Engineer: The target is a DUF2188 domain-containing protein from unclassified Bacteroidota: MSMRKFYTKKRGKSLASLAQQVEVAKFHVISGDSNWRVVSEGNVKAIKAFSTMEQAVTFAKVIAEKRTGEVVVHEDSGQIKDRITFTVAH

The starting antibody Fv, numbered sequentially along its heavy (H:) and light (L:) chains, is: VH: EVQLVESGGGLVQPGGSLRLSCAASGFTIKDTYIHWVRQAPGKGLEWVASIFPIISLTYYADSVKGRFTISADTSKNTAYLQMNSLRAEDTAVYYCARDRFDEDEDNGGMAYWGQGTLVTVSS VL: DIQMTQSPSSLSASVGDRVTITCRASQSNIDGVAWYQQKPGKAPKLLIYSATSLQSGVPSRFSGSRSGTDFTLTISSLQPEDFATYYCQQGQKAPLTFGQGTKVEIK

Co-folded model of the target and the binder:
């Protein structure tokens, strides 16, 4: 089976609003003091940290693709900077 | 150096409200999970709620959904548990706890705990 | 919801004994299991995380193991300070759940 990647950029929603509205596999990429962290929604699994945003996003994309989910990249404020959605297409 | 200090416990009548605070020091709460865990007298541990503050990601036990609200004020480095419509079965010592964190994906488990604050719901 | 069924509920042992406490997850694919020690009037203390990893500062006589959905805490040679109540916990999926506890008492 092949999967086609599709991603979108969405603006401005707080994560609390998204968590209350939608039960999808979401992986949040958050800037820490000296690292970048991936936080999984729905599964309160351990936080994983990386030295660069690119590493964190790459890791998050691998697991989000397997689960047909999305990666949400956040600014330091918590606001959504970018969103990458994986869907199955014919 | 990591410390969590709970406050706000006390005696309250059924149907009443209390707000618990969890003041953190030695780390910044904004980018870690903070949990509330309670223990009724002579009973086991029961998870109540969790928050990841910077993104306001929250989870609740079914027994408290709709009655309790977890929140955080990152400027005060403090998490809160607002407890409404309290019942006798909510009587417990309430702990706040932080997940273990280092730089790998095995950051499970609650490594840091406060000493707890007692909530008694009784007429 | 993932239930963590802990056994035994209590046990009596002597200093120097090997003690084994078992916890069963109601679902497979759970690997985020932690073990805690709690003494009366005190907050729980993390012993083991991720089923088998020893938390910093915890004596090496404590170990965790896993076989499928069965998780085991072992104390290889019980010491006087180890008389306490022990809890397993899955911290992987909400709702987070604890086992019922095992009280380890002096014989």
């Amino acid at each position: 089976m092949s999967m086609r990647k599709f991603y979108t950029k969405k603006r401005g929603k707080s994560l609390a609003s998204l968590a209350q509205q939608v039960e999808v596999a979401k992986f949040h990429v958050i800037s820490g003091d000296s690292n970048w962290r991936v936080v999984s929604e729905g599964n309160v699994k351990a936080i994983k940290a990386f030295s660069t945003m690119e590493q964190a996003v790459t890791f998050a994309k691998v697991i989000a693709e397997k689960r047909t989910g999305e990666v949400v990249v956040h600014e330091d404020s918590g606001q959504i900077k970018d969103r990458i959605t994986f869907t199955v297409a014919h | 150096e990591v410390q969590l200090v709970e406050s706000g416990g006390g005696l309250v009548q059924p149907g009443g409200s209390l707000r618990l605070s969890c003041a953190a020091s030695g780390f910044t709460i904004k980018d870690t999970y903070i949990h509330w865990v309670r223990q009724a007298p002579g009973k086991g541990l029961e998870w109540v709620a969790s928050i990841f503050p910077i993104i306001s990601l929250t989870y609740y036990a079914d027994s408290v959904k709709g009655r309790f609200t977890i929140s955080a004020d990152t400027s005060k480095n403090t998490a809160y548990l607002q407890m409404n419509s309290l019942r006798a079965e909510d009587t417990a010592v309430y702990y706040c706890a932080r997940d273990r964190f280092d730089e790998d994906e095995d950051n499970g488990g609650m490594a840091y705990w406060g000493q707890g604050t007692l909530v008694t719901v009784s007429s | 919801d993932i239930q963590m069924t802990q056994s035994p509920s209590s046990l009596s042992a002597s200093v120097g004994d090997r003690v084994t406490i078992t916890c069963r997850a109601s679902q497979s694919n759970i690997d985020g299991v932690a073990w805690y020690q709690q003494k009366p009037g005190k907050a729980p203390k993390l012993l083991i995380y991720s089923a088998t990893s020893l938390q910093s500062g915890v004596p090496s006589r404590f170990s965790g193991s896993r076989s499928g959905t069965d998780f085991t805490l072992t104390i290889s040679s019980l010491q006087p300070e180890d008389f306490a109540t022990y809890y397993c916990q899955q911290g992987q999926k909400a709702p987070l759940t604890f086992g019922q506890g095992t009280k380890v008492e002096i014989k």

Analyst: The structures and binding effects may be plausible, but all are computed rather than measured.

Engineer: What happens with H:I55F, H:Y59T and L:K93H?

Analyst: This variant is predicted to weaken binding. In the parent, H:I55 in CDR-H2 rests against target H28, I30 and H74, and H:Y59 hydrogen-bonds to the target G42 backbone. Phenylalanine may crowd the first site and threonine fall short of the second, but no reliable pose emerges to check either.

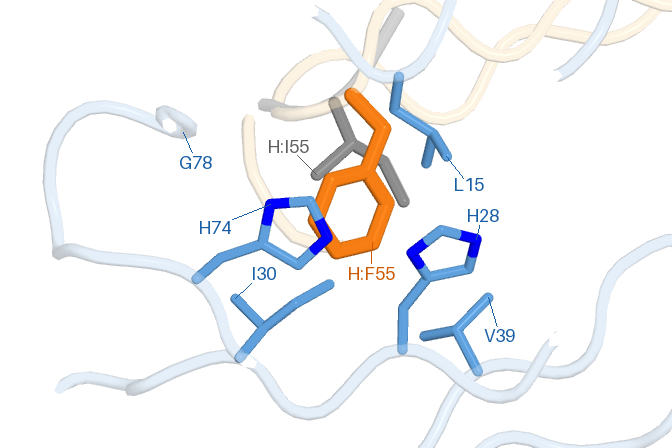
H:I55F is overlaid on the parent's pose near target H28, I30 and H74, with the old side chain gray, the new orange and the target blue. Here and below, any dashes link polar atoms that lie close in one sampled model; some don't hold up in repeat predictions, and the text doesn't count them.

Engineer: And H:F101Y with H:D106S, both in CDR-H3?

Analyst: Predicted binding is essentially unchanged, so the parent stays. Tyrosine lies against target R37 as phenylalanine did, and H:S106 merely grazes target K45.

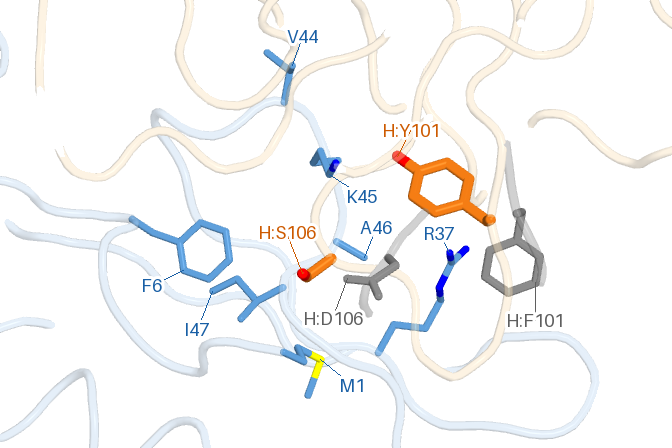
H:F101Y and H:D106S are shown near target R37, K45 and A46.

Engineer: What about H:Y33E, H:S56H and L:G91V?

Analyst: They are predicted to weaken binding, and the pose becomes uncertain. H:Y33 in CDR-H1 covers target V39, V44 and I47. A charged glutamate probably suits that hydrophobic patch poorly, though the other replacements may contribute.

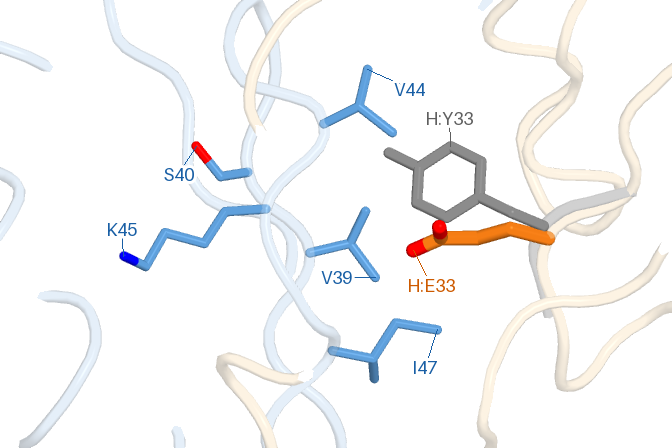
H:Y33E is overlaid on the parent's pose beside target V39, V44 and I47.

Engineer: Suppose we pair H:F52L with L:A94V.

Analyst: That is predicted to strengthen binding greatly, making this the parent. Leucine keeps target I30 and V39 while giving up I47. In CDR-L3, valine settles against target G42 with a backbone hydrogen bond, where alanine hardly reached. H:K30 and H:D31 also gain hydrogen bonds to the backbone of target D76 and D33, respectively. The pair may seat the loops better, but their shares are inseparable.

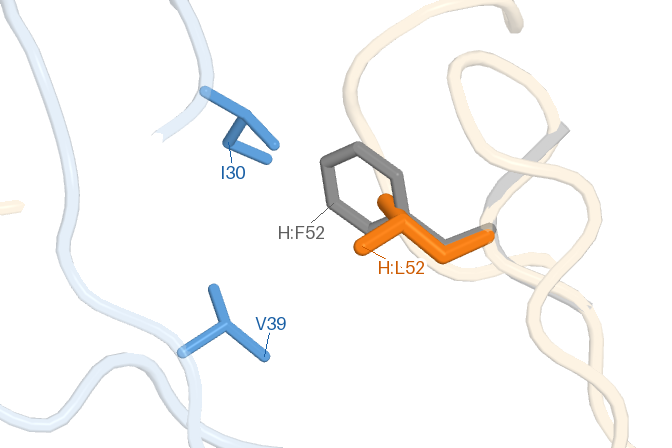
H:F52L is shown beside target I30 and V39.

Engineer: How do H:I54V, H:F101L and H:E103Y fare?

Analyst: They are predicted to weaken binding sharply, with a shifted pose. H:V54 still meets target I30, but H:L101 loses target R37. H:Y103 picks up R37 while dropping glutamate's hydrogen bond to target N35. A new salt bridge from H:D102 to R37 apparently cannot compensate.

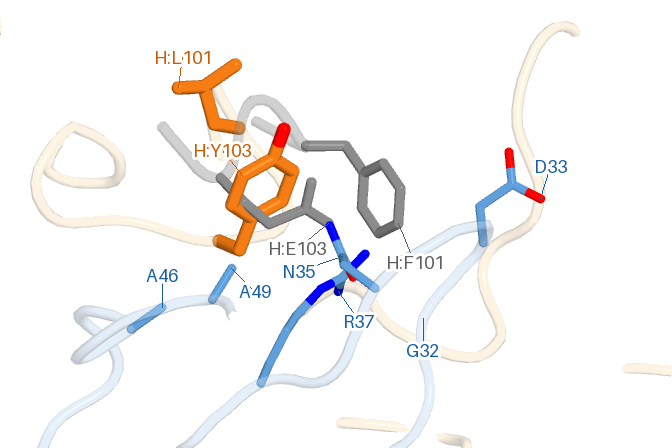
H:E103Y and H:F101L are shown near target N35, R37 and A49.

Engineer: What follows from H:D31F, H:N107L and L:V94A?

Analyst: The trio is predicted to weaken binding. H:F31 lies along target S31, G32 and D33 but loses the hydrogen bonds to D33 and R37. L:A94 keeps its backbone bond to target G42 without valine's packing, and H:L107 only brushes target K45. The pose moves, breaking the L:D31 salt bridge to K45, so lost polar contacts may matter.

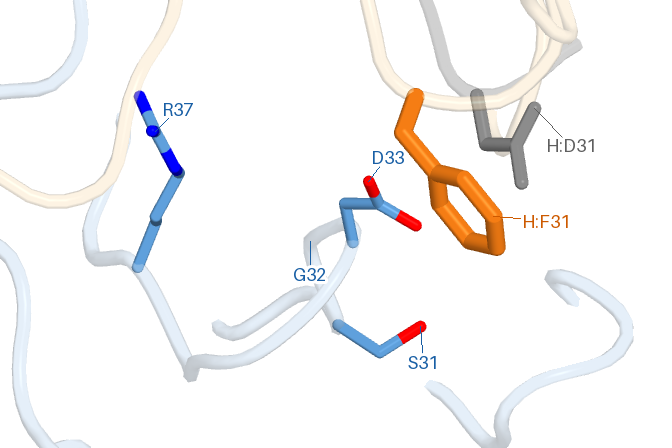
H:D31F is shown with target S31, G32, D33 and R37.

Engineer: And H:F101I plus L:N29S?

Analyst: These are predicted to weaken binding too. Isoleucine still touches target R37, though a flat ring may suit arginine's planar end better. Neither residue at L:29 makes steady contact, yet nearby L:D31 loses its salt bridge to target K45, so the cause is ambiguous.

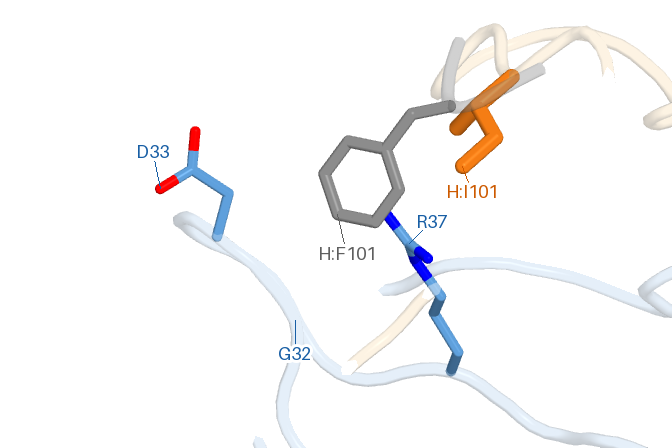
H:F101I is shown near target G32, D33 and R37.

Engineer: What do H:D99Y, H:N107L and L:D31F do?

Analyst: Together they are predicted to weaken binding. H:Y99 adds packing on target V44, and H:L107 meets target K45 as asparagine did. However, L:F31 cannot form the K45 salt bridge, and H:D106 loses its hydrogen bond to the target A46 backbone. Extra hydrophobic bulk seems a poor trade for those.

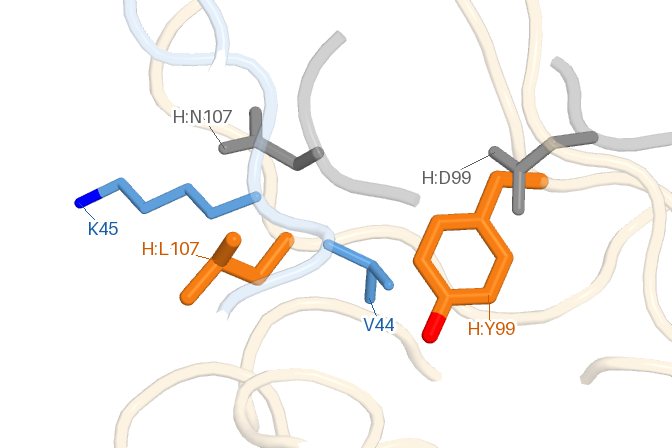
H:N107L and H:D99Y are shown beside target V44 and K45.

Engineer: Take H:K30R, H:D99S and H:F101Y.

Analyst: This set is predicted to strengthen binding and becomes the parent. Arginine keeps the bond to the target D76 backbone, and its branched tip adds hydrogen bonds to target S31. H:Y101 now hydrogen-bonds to target N35, while H:S99 makes no steady contact. The new bonds plausibly help, although H:F101Y appeared earlier in a neutral variant.

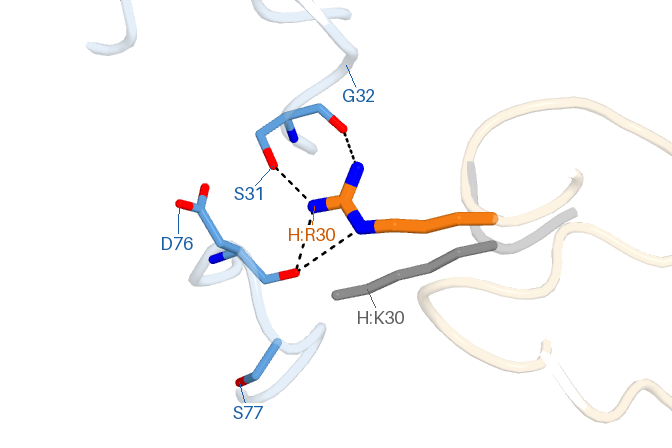
H:K30R is shown near target S31 and D76.

Engineer: How about H:D106S, H:N107D and L:N29D?

Analyst: Predicted binding holds level, and the parent stands. H:S106 keeps target K45 but loses A46. H:D107 only skims K45, without a salt bridge, and L:D29 has no steady partner.

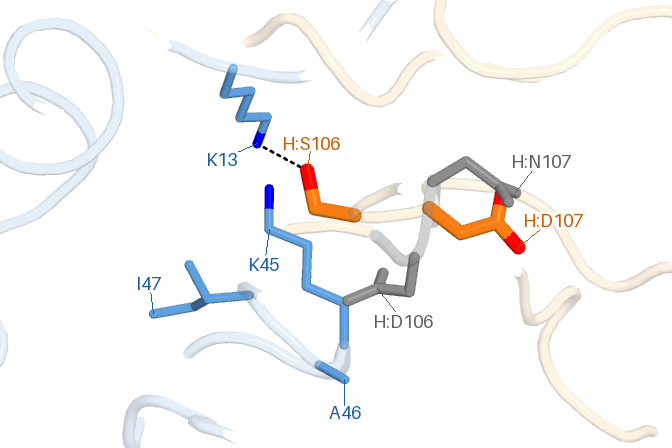
H:D106S and H:N107D are shown near target K45 and A46.

Engineer: What if we combine H:L52F, H:D106S and L:V94A?

Analyst: That is predicted to weaken binding severely, leaving no dependable pose. It undoes the earlier leucine and valine pair, near target I30 and G42. Since H:D106S is tolerated in other variants, those reversions are the likelier cause.

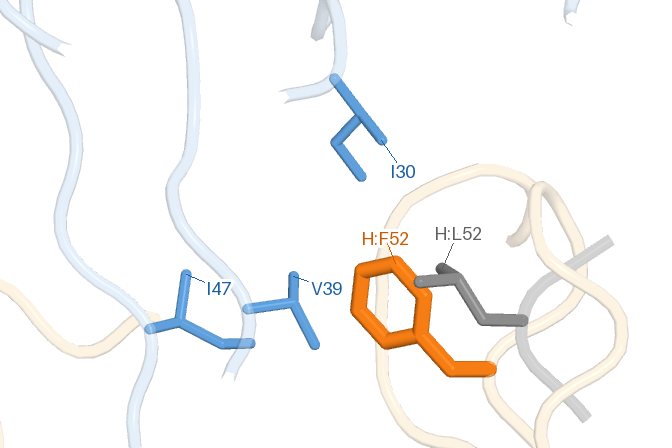
H:L52F is shown near target I30, V39 and I47.

Engineer: And H:Y101F, H:D104P and H:G108Y?

Analyst: They are predicted to weaken binding considerably. H:F101 rests on target R37 but lacks the hydroxyl that bonded to target N35. H:P104 loses the backbone hydrogen bond with target A49, while H:Y108 gains contact with target K45. Adding proline and removing glycine may also distort CDR-H3.

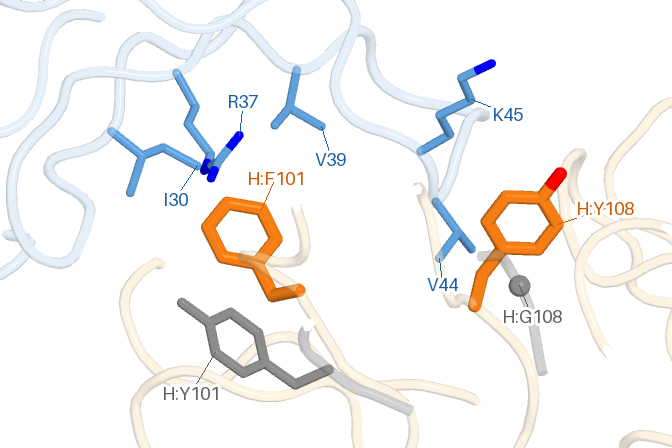
H:Y101F and H:G108Y are shown near target R37, V44 and K45.

Engineer: What comes of H:D104S with L:L96D?

Analyst: The pair is predicted to weaken binding. L:D96 gains a salt bridge to target K45 but surrenders leucine's packing on target V44, and H:S104 loses the backbone bond with target A49. The added charge pairing apparently does not repay these losses.

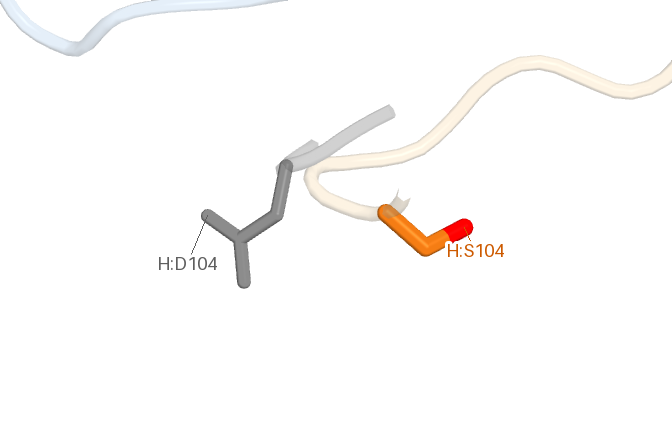
H:D104S is shown with no target residue near enough to draw.

Engineer: Consider H:T32I, H:D106S and H:N107D.

Analyst: This variant is predicted to strengthen binding and takes over as the parent. H:S106 trades aspartate's packing for a hydrogen bond to the target A46 backbone, H:D107 stays marginal, and H:D31 gains packing on target R37. The same CDR-H3 pair was neutral alongside L:N29D, so H:I32 may help indirectly, though it makes no steady target contact.

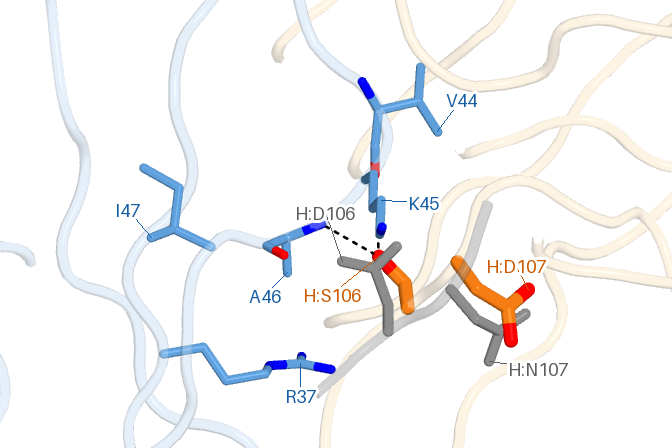
H:D106S and H:N107D are shown near target K45, A46 and I47.

Engineer: What about H:R30W, H:D107T and L:L96Q?

Analyst: They are predicted to weaken binding drastically, and no pose can be trusted. Tryptophan probably cannot reproduce arginine's hydrogen bonds to target S31 and D76, and glutamine puts a polar group where leucine met target V44.

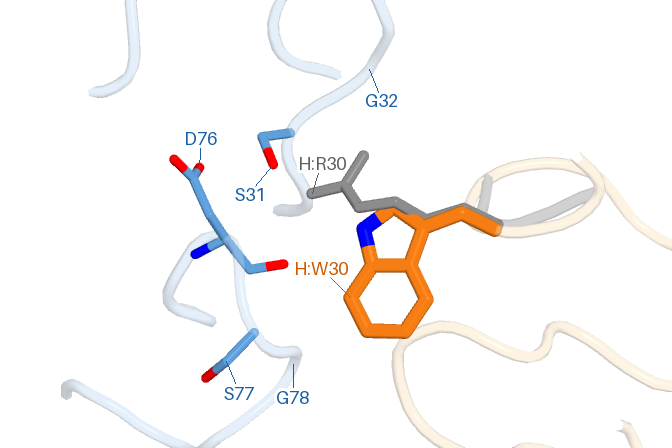
H:R30W is overlaid on the parent's pose near target S31 and D76.

Engineer: Which design is best overall?

Analyst: The one carrying H:K30R, H:T32I, H:F52L, H:D99S, H:F101Y, H:D106S, H:N107D and L:A94V, predicted to bind far more strongly than the start: VH: EVQLVESGGGLVQPGGSLRLSCAASGFTIRDIYIHWVRQAPGKGLEWVASILPIISLTYYADSVKGRFTISADTSKNTAYLQMNSLRAEDTAVYYCARSRYDEDESDGGMAYWGQGTLVTVSS VL: DIQMTQSPSSLSASVGDRVTITCRASQSNIDGVAWYQQKPGKAPKLLIYSATSLQSGVPSRFSGSRSGTDFTLTISSLQPEDFATYYCQQGQKVPLTFGQGTKVEIK

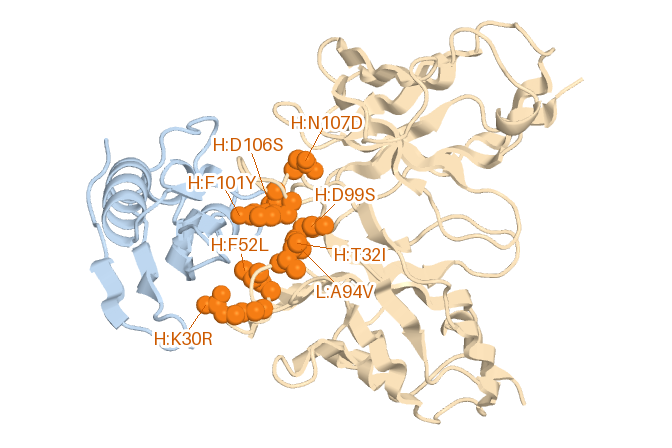
The final complex shows the target in pale blue, the binder in pale orange and the changed side chains as orange spheres.

Engineer: What does this target want from a binder?

Analyst: The predictions favor hydrophobic contact surrounded by well-placed polar bonds, though no replacement is tested alone. Aliphatic H:L52, H:I54 and H:I55 cover target I30, H:Y33 and L:L96 cover target V44, and L:V94 and H:Y59 hold target G42.

Around them, the favored choices are arginine at H:30 for target S31 and D76, aspartate at H:31 for target R37, tyrosine at H:101 for target N35 and R37, and aspartate at L:31 for target K45. Serine at H:106 can bond to the target A46 backbone.

The predictions argue against charged or polar replacements at H:33 and L:96, phenylalanine at H:52 or H:55, aliphatic residues at H:101, and aromatic rings in place of H:R30, H:D31 or L:D31.